Tuning a nanobody against a Fusobacterium PRD domain-containing protein

The target is a PRD domain-containing protein from Fusobacterium: MKELLKDVQTRLKMSDEEFDMYLPDAEHTTKILKEEKIEFLPDFKLVFYAHMISLAKRLKEDIALDCGDDCPEDEVEREAIEVSEKIIIPLAEKYKRDLNRMEIVLAAIQLQLAMEMQKEN

The starting nanobody, numbered sequentially rather than by an antibody scheme, is: QVQLQESGGGLVQAGGSLRLSCAASGNLLGEVTSGWYRQAPGKEREFVASILFPGKTNYADSVKGRFTISRDNAKNTVYLQMNSLKPEDTAVYYCAVRQLTFDERKPLRRYWGQGTQVTVSS

Here is the predicted structure of the unmutated complex.
């Protein structure tokens, strides 16, 4: 985990000070993944944590993502949406932001990919 | 980044069959969805079929039962088997894939192929 988070920090080009502010959000994410028994393959894990730390930064900075006409809403199942909500709702509350549906969907599609990969094992 | 190469289009008689292929190359991190879209002259591009990794498929009503999407993960290639072709299936067929990225402003990107012409004669 520490080696993975160092790689995430490098890819996001964050200083130690900035990255340390989001470590609790990464720990929260890890807790929910463990409770839901979701495991990512290494390369997907790196992308997911980079996404979740970037999401925490967007919440802190009050920035909303907009998929435009290219939103993957129809590509996600309810089970993945529910796990995404378990992770993101507490983060939105922490940063005092309204829940953004697109953030839920964008994280959910990655969670769904991990859940489907586990079924094939 | 990601390059898509379609093949298998052409001219076929009504009732005939064609198999389209779409081979993906480049930085293939985490493909989520592969699919086929088509565009006839003067019409909007429309959804044909998709396959969500590892194998969940979806089809437009107009092709259901006639077209089959499949994927060879080892070859990073998605296929569209088109049977019982009709003149109204005449269109340029586009492959599309949705990939995970490290770009925080666009964590999921959709890439498009160049298109392959399918012409179904009466």
């Amino acid at each position: 985990m520490k080696e993975l988070l160092k790689d995430v920090q490098t890819r996001l080009k964050m200083s130690d000070e900035e990255f340390d502010m989001y470590l609790p959000d990464a720990e929260h994410t890890t807790k929910i993944l463990k409770e839901e028994k979701i495991e990512f393959l290494p390369d997907f894990k790196l992308v997911f944590y980079a996404h979740m730390i970037s999401l925490a930064k967007r919440l802190k900075e009050d920035i909303a993502l907009d998929c435009g006409d290219d939103c993957p809403e129809d590509e996600v199942e309810r089970e993945a949406i529910e796990v995404s909500e378990k992770i993101i709702i507490p983060l939105a509350e922490k940063y005092k932001r309204d829940l953004n549906r697109m953030e839920i969907v964008l994280a959910a599609i990655q969670l769904q990919l991990a859940m489907e990969m586990q079924k094939e094992n | 980044q990601v390059q898509l190469q379609e093949s298998g289009g052409g001219l076929v008689q009504a009732g005939g069959s064609l198999r389209l292929s779409c081979a993906a190359s480049g930085n293939l991190l985490g493909e989520v969805t592969s699919g086929w879209y088509r565009q006839a002259p003067g019409k909007e591009r429309e959804f044909v079929a998709s396959i969500l990794f590892p194998g969940k498929t979806n089809y437009a009503d107009s092709v259901k039962g006639r077209f089959t999407i499949s994927r060879d993960n080892a070859k990073n290639t998605v296929y569209l088997q088109m049977n019982s072709l009709k003149p109204e299936d005449t269109a340029v067929y586009y492959c599309a894939v949705r990939q995970l990225t490290f770009d925080e402003r666009k964590p999921l990107r959709r890439y498009w192929g160049q298109g392959t012409q399918v012409t179904v004669s009466s």

Every structure and every effect on binding described here comes from computation, not experiment.

Round 1 tests P54L, and the variant's affinity is estimated to be far lower than that of the starting design, which serves as the reference until a variant improves on it. Pro54, in the binder's CDR2 loop, rests against target Glu116. With leucine, the nanobody cannot be placed reliably on the target. Proline's rigid ring may help hold the loop in shape.

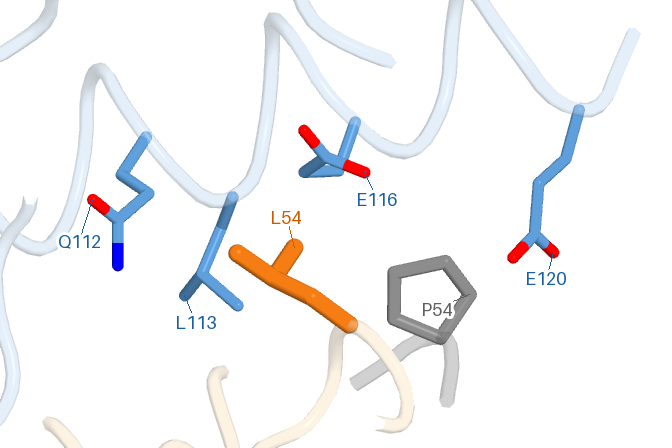
P54L beside target Gln112, Leu113, Glu116 and Glu120, with the old side chain gray, the new one orange and target residues blue. These views use one predicted model apiece and draw its polar contacts as dashes; a bond that most other predictions lack is treated as absent in the text.

In round 2, the L52Y form is predicted to perform on a par with the reference. Leu52 in CDR2 only grazes target Glu75 and Gln112. Tyrosine settles against Glu75, while binder Arg110 stops packing against target Asp70, so gain and loss may cancel.

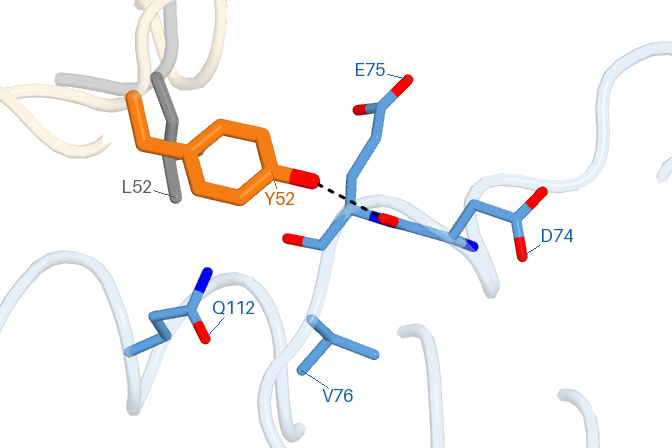
L52Y with target Asp74, Glu75, Val76 and Gln112.

In round 3, R98N/L100I greatly weakens predicted binding. In CDR3, Arg98 forms salt bridges with target Asp70 and Glu75, hydrogen bonds to the Asp70 backbone and lies against Pro72. Binder Leu100 sits among target Phe44, Gln110 and Leu113. The variant yields no trustworthy complex. Asparagine lacks arginine's reach and charge, and isoleucine branches closer to the backbone than leucine, so either edit could be responsible.

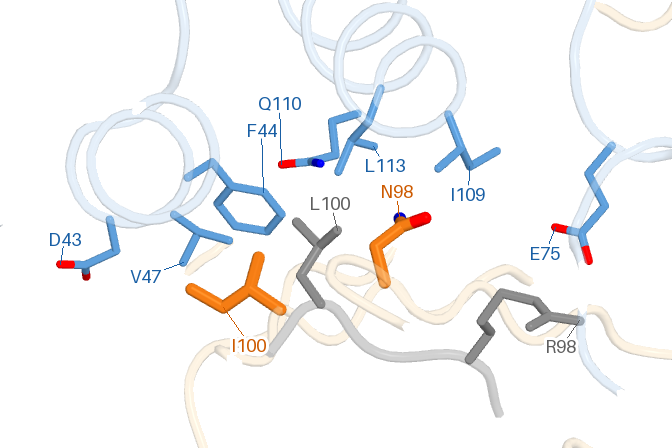
R98N/L100I with target Asp43, Phe44, Val47, Glu75, Ile109, Gln110 and Leu113.

Round 4 puts V32T in the binder, which is likely on par with the reference. Val32 in CDR1 packs against target Ile109, whereas the similarly sized but polar threonine only brushes Ile109 and Leu113. Binder Leu100 gains contact with target Val47, perhaps making up the difference.

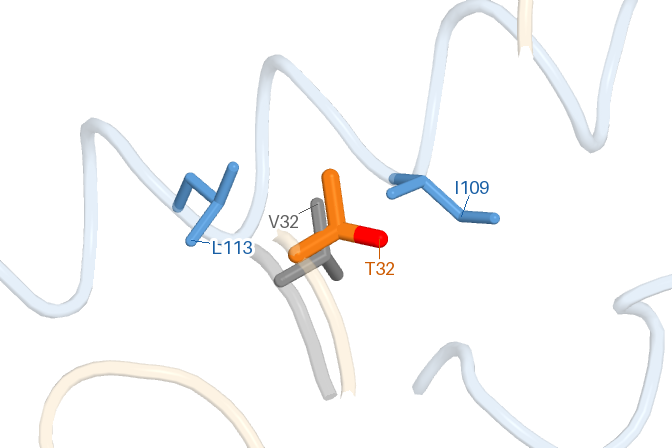
V32T with target Ile109 and Leu113.

With K56I/L108P in round 5, modelled binding suffers. Lys56 in CDR2 gives up a salt bridge with target Glu77, and the nanobody shifts, with the new isoleucine meeting target Leu46. Leu108 in CDR3 nestles against target Pro72, Leu106 and Ile109, but proline there keeps no lasting contact. Binder Pro54, Arg98 and Phe102 also lose interactions. Lost hydrophobic packing is a plausible cause, although the edits cannot be judged separately.

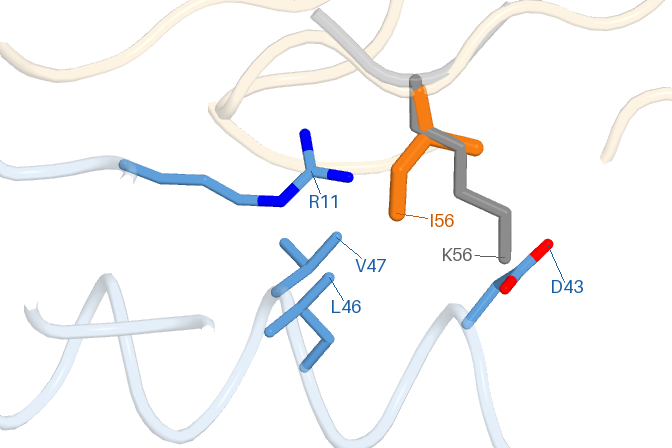
K56I with target Arg11, Asp43, Leu46 and Val47, the old binder laid onto the new pose.

The computed outcome for L29R in round 6 is a wash. Leu29 in CDR1 lies against target Asp43 and Val47, and arginine trades this packing for a salt bridge with Asp43. The charge pairing may be offset by looser packing at binder Phe102, Leu108 and Arg110.

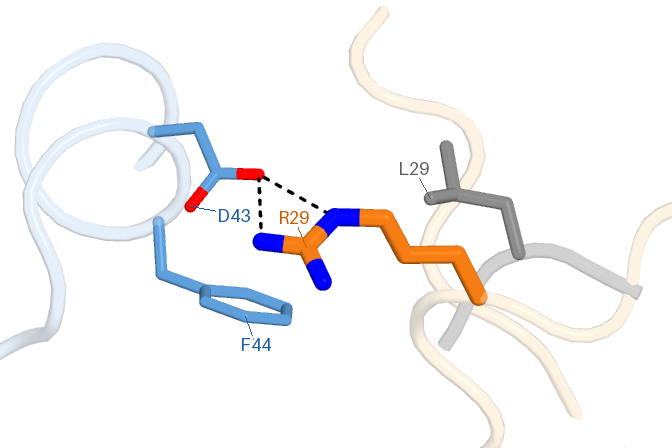
L29R with target Asp43 and Phe44, the old binder laid onto the new pose.

In round 7, the L29S/R98Y variant's affinity is estimated to be far below that of the reference. No dependable binding arrangement emerges. Serine is probably too small to reproduce Leu29's packing, and tyrosine cannot replace Arg98's salt bridges to target Asp70 and Glu75. The parallel with round 3 casts suspicion on the loss of Arg98 without isolating it.

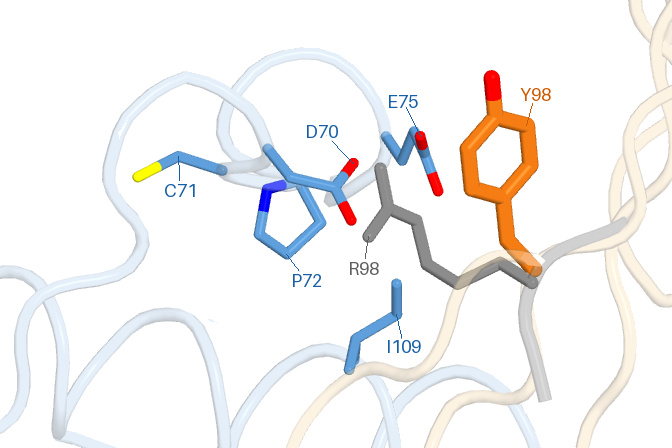
R98Y with target Asp70, Cys71, Pro72, Glu75 and Ile109, the variant laid onto the earlier design's pose.

In round 8, the F102R form is predicted to perform worse than the reference. Phe102 in CDR3 packs against target Arg11 and Val47. Arginine gains a salt bridge with target Asp43 and a backbone hydrogen bond with Arg11, but it also brings its positive charge close to that of Arg11. Neither it nor binder Leu29 now covers target Val47. Repulsion and lost nonpolar contact appear to outweigh the new polar bonds.

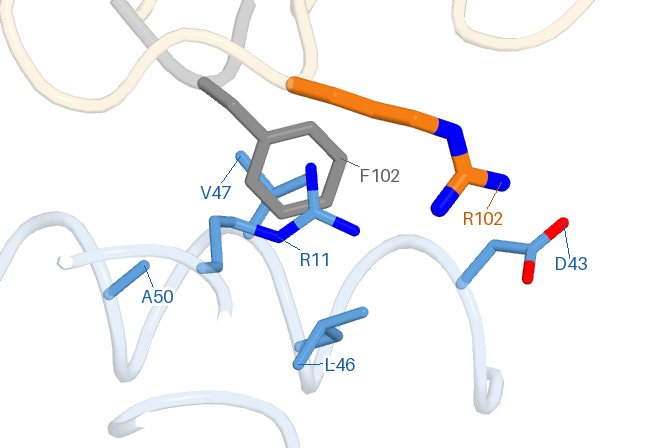
F102R with target Arg11, Asp43, Leu46, Val47 and Ala50.

In round 9, L29P/P54Y weakens modelled binding. Proline at binder position 29 loses leucine's hold on target Asp43 and Val47. Tyr54 keeps contact with target Glu116, reaches Gln112 and hydrogen bonds to Glu77. The nanobody shifts, so its Phe53 and Leu100 meet target Ile109 in place of its Val32, and Leu100 leaves target Phe44 and Gln110. Added contacts at one position evidently need not improve the whole interface.

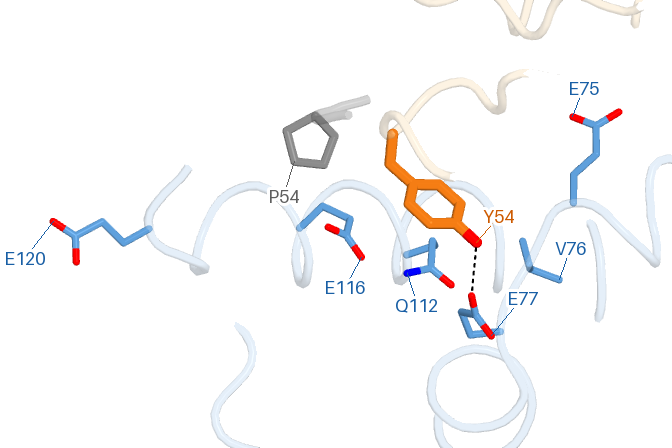
P54Y with target Glu75, Val76, Glu77, Gln112, Glu116 and Glu120.

Round 10 introduces T101F, likely giving a poorer binder than the reference. Thr101 in CDR3 only skims target Val47, and phenylalanine finds no stable partner. Binder Leu100 takes over from Leu29 against Val47, and binder Leu52 meets target Gln112. These contacts do not clearly explain the loss.

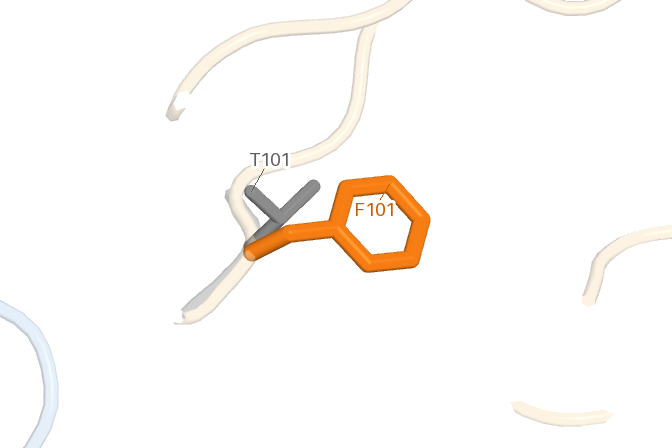
T101F, with no target residue close enough to be drawn.

With R98P/P107A in round 11, predicted binding suffers severely. The edits remove Arg98's bonds to the target's acidic loop and the ring of binder Pro107, which rests on target His51, and no reliable complex results. Moving a proline could also reshape CDR3. Every variant so far lacking Arg98 fares far worse, though always with another edit present.

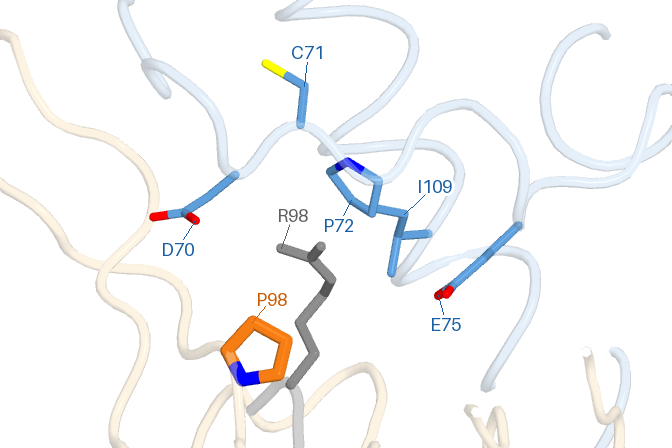
R98P with target Asp70, Cys71, Pro72, Glu75 and Ile109.

For R105Y in round 12, the computed outcome against the reference is a wash. Arg105 in CDR3 scarcely reaches target Leu65, while tyrosine hydrogen bonds to target Glu61 and leans on Ile63. An accompanying shift, however, puts binder Glu104 near the like charge of Glu61 and parts binder Leu100 and Leu108 from target Phe44 and Ile109, respectively. These costs may absorb the gain, and the starting design remains the reference.

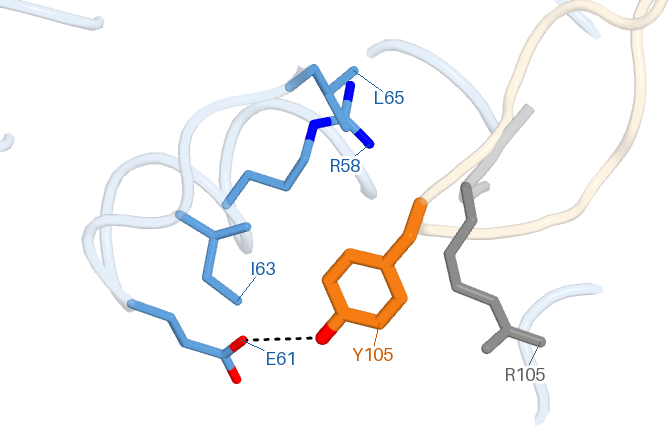
R105Y with target Arg58, Glu61, Ile63 and Leu65.

In round 13, the N58Y variant's affinity is estimated to be far higher than that of the reference. Asn58 in CDR2 has no persistent contact with the target. Tyrosine lies against target Glu75 and hydrogen bonds to its backbone, as well as to Glu77 and Gln112. Its long, hydroxyl-tipped side chain seems to span a gap that asparagine cannot. As the nanobody resettles, its Ser50 hydrogen bonds to Glu75 and its Leu52 packs against target Ile109 and Gln112, while its Val32, Phe53 and Arg98 give up some packing. N58Y is carried forward in the new reference.

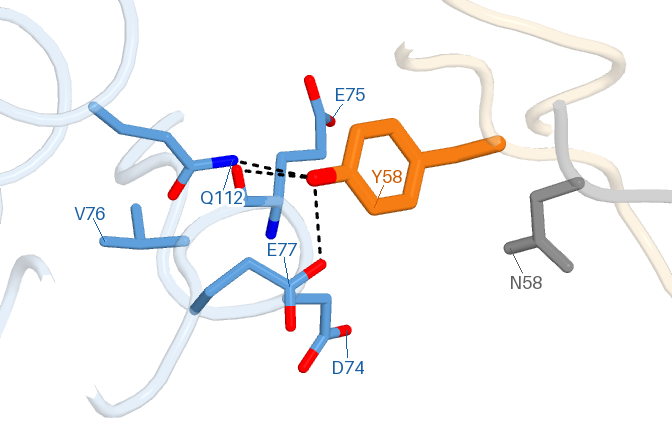
N58Y with target Asp74, Glu75, Val76, Glu77 and Gln112.

In round 14, the G30L/E31I form is predicted to perform better than this reference. Gly30 in CDR1 hardly meets target Val47, whereas leucine covers Asp43, Phe44 and Val47, taking over from binder Leu29. Position 31 stays at the fringe of target Phe44. Binder Val32 and Leu100 regain target Ile109 and Phe44, respectively, and binder Phe102 exchanges target Leu12 for Leu46. The contacts suggest better filling of a nonpolar patch, but removing Glu31's charge may also help. Both edits join the reference.

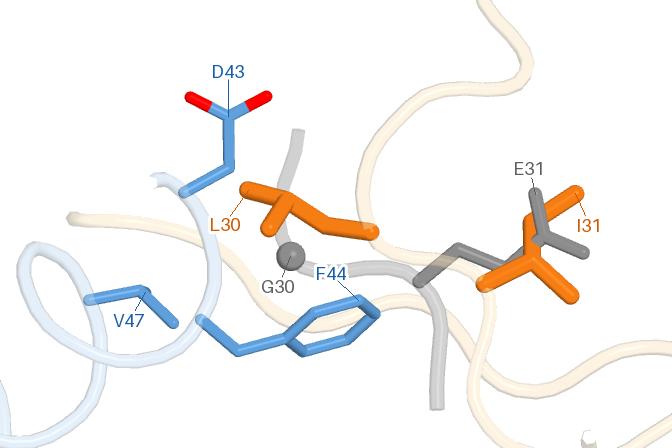
G30L/E31I with target Asp43, Phe44 and Val47.

In round 15, R105E/K106R leaves predicted binding essentially unchanged. Binder position 105 only grazes target Leu65 with either charge, and arginine at 106 preserves lysine's salt bridge with target Asp70. The interface stays much the same, and neither edit is kept.

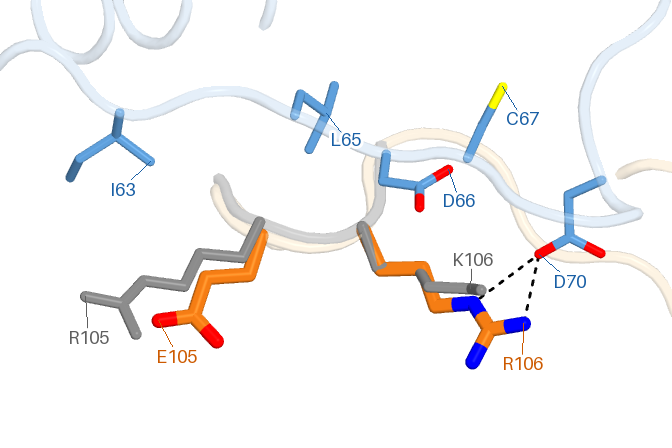
R105E/K106R with target Ile63, Leu65, Asp66, Cys67 and Asp70.

Round 16 places I31V/R110L in the binder, which is likely on par with the reference. Valine, like isoleucine, only brushes target Phe44. Leucine at CDR3 position 110 still packs against target Asp70 but loses arginine's salt bridge to it and the hydrogen bonds with Asp69 and Asp70. New packing of binder Thr33, Phe47 and Tyr58 against target Glu75, Asp74 and Glu77, respectively, may compensate. These edits are not kept.

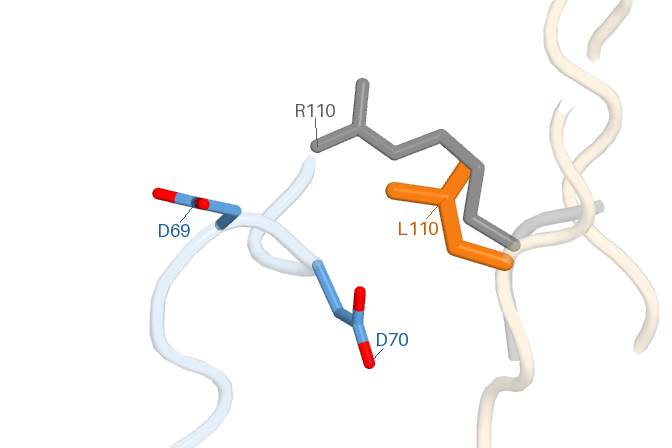
R110L with target Asp69 and Asp70.

The best design overall carries G30L/E31I/N58Y and is predicted to bind far better than the start: QVQLQESGGGLVQAGGSLRLSCAASGNLLLIVTSGWYRQAPGKEREFVASILFPGKTYYADSVKGRFTISRDNAKNTVYLQMNSLKPEDTAVYYCAVRQLTFDERKPLRRYWGQGTQVTVSS

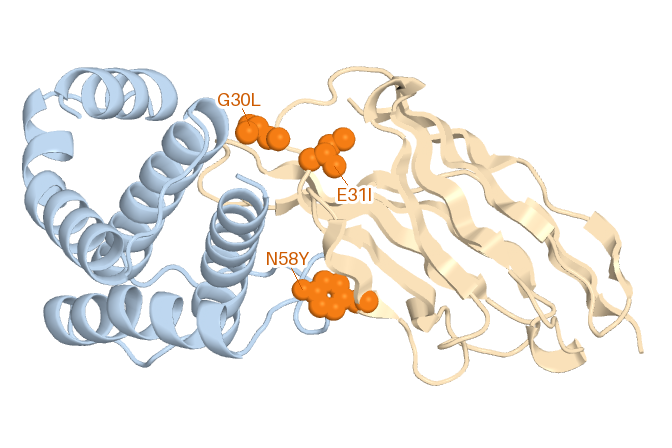
The final complex, with the target pale blue, the binder pale orange and the side chains changed by G30L/E31I/N58Y as orange spheres.

The predictions favor a binder that meets the target's acidic loop, from Asp69 to Glu77, with hydrogen bond donors and positive charge. Tyrosine at binder position 58 has the clearest support. Arginine at 98 appears important, though the evidence comes from paired edits. Binder Lys106 and Arg110 also pair with this loop, but the charge at 110 seems dispensable.

Against the target's helices, the predictions favor nonpolar side chains: leucines at binder positions 30 and 100 over target Phe44 and Val47, phenylalanine at 102 beside target Arg11 and Val47, and leucine at 108 against target Leu106. They also favor keeping proline at 54 and threonine at 101, while binder positions 29, 31, 32, 52 and 105 tolerate some change. They disfavor positive charge next to target Arg11, leucine at binder position 54, a bulky ring at 101 and, less certainly, new prolines in place of contacting loop residues.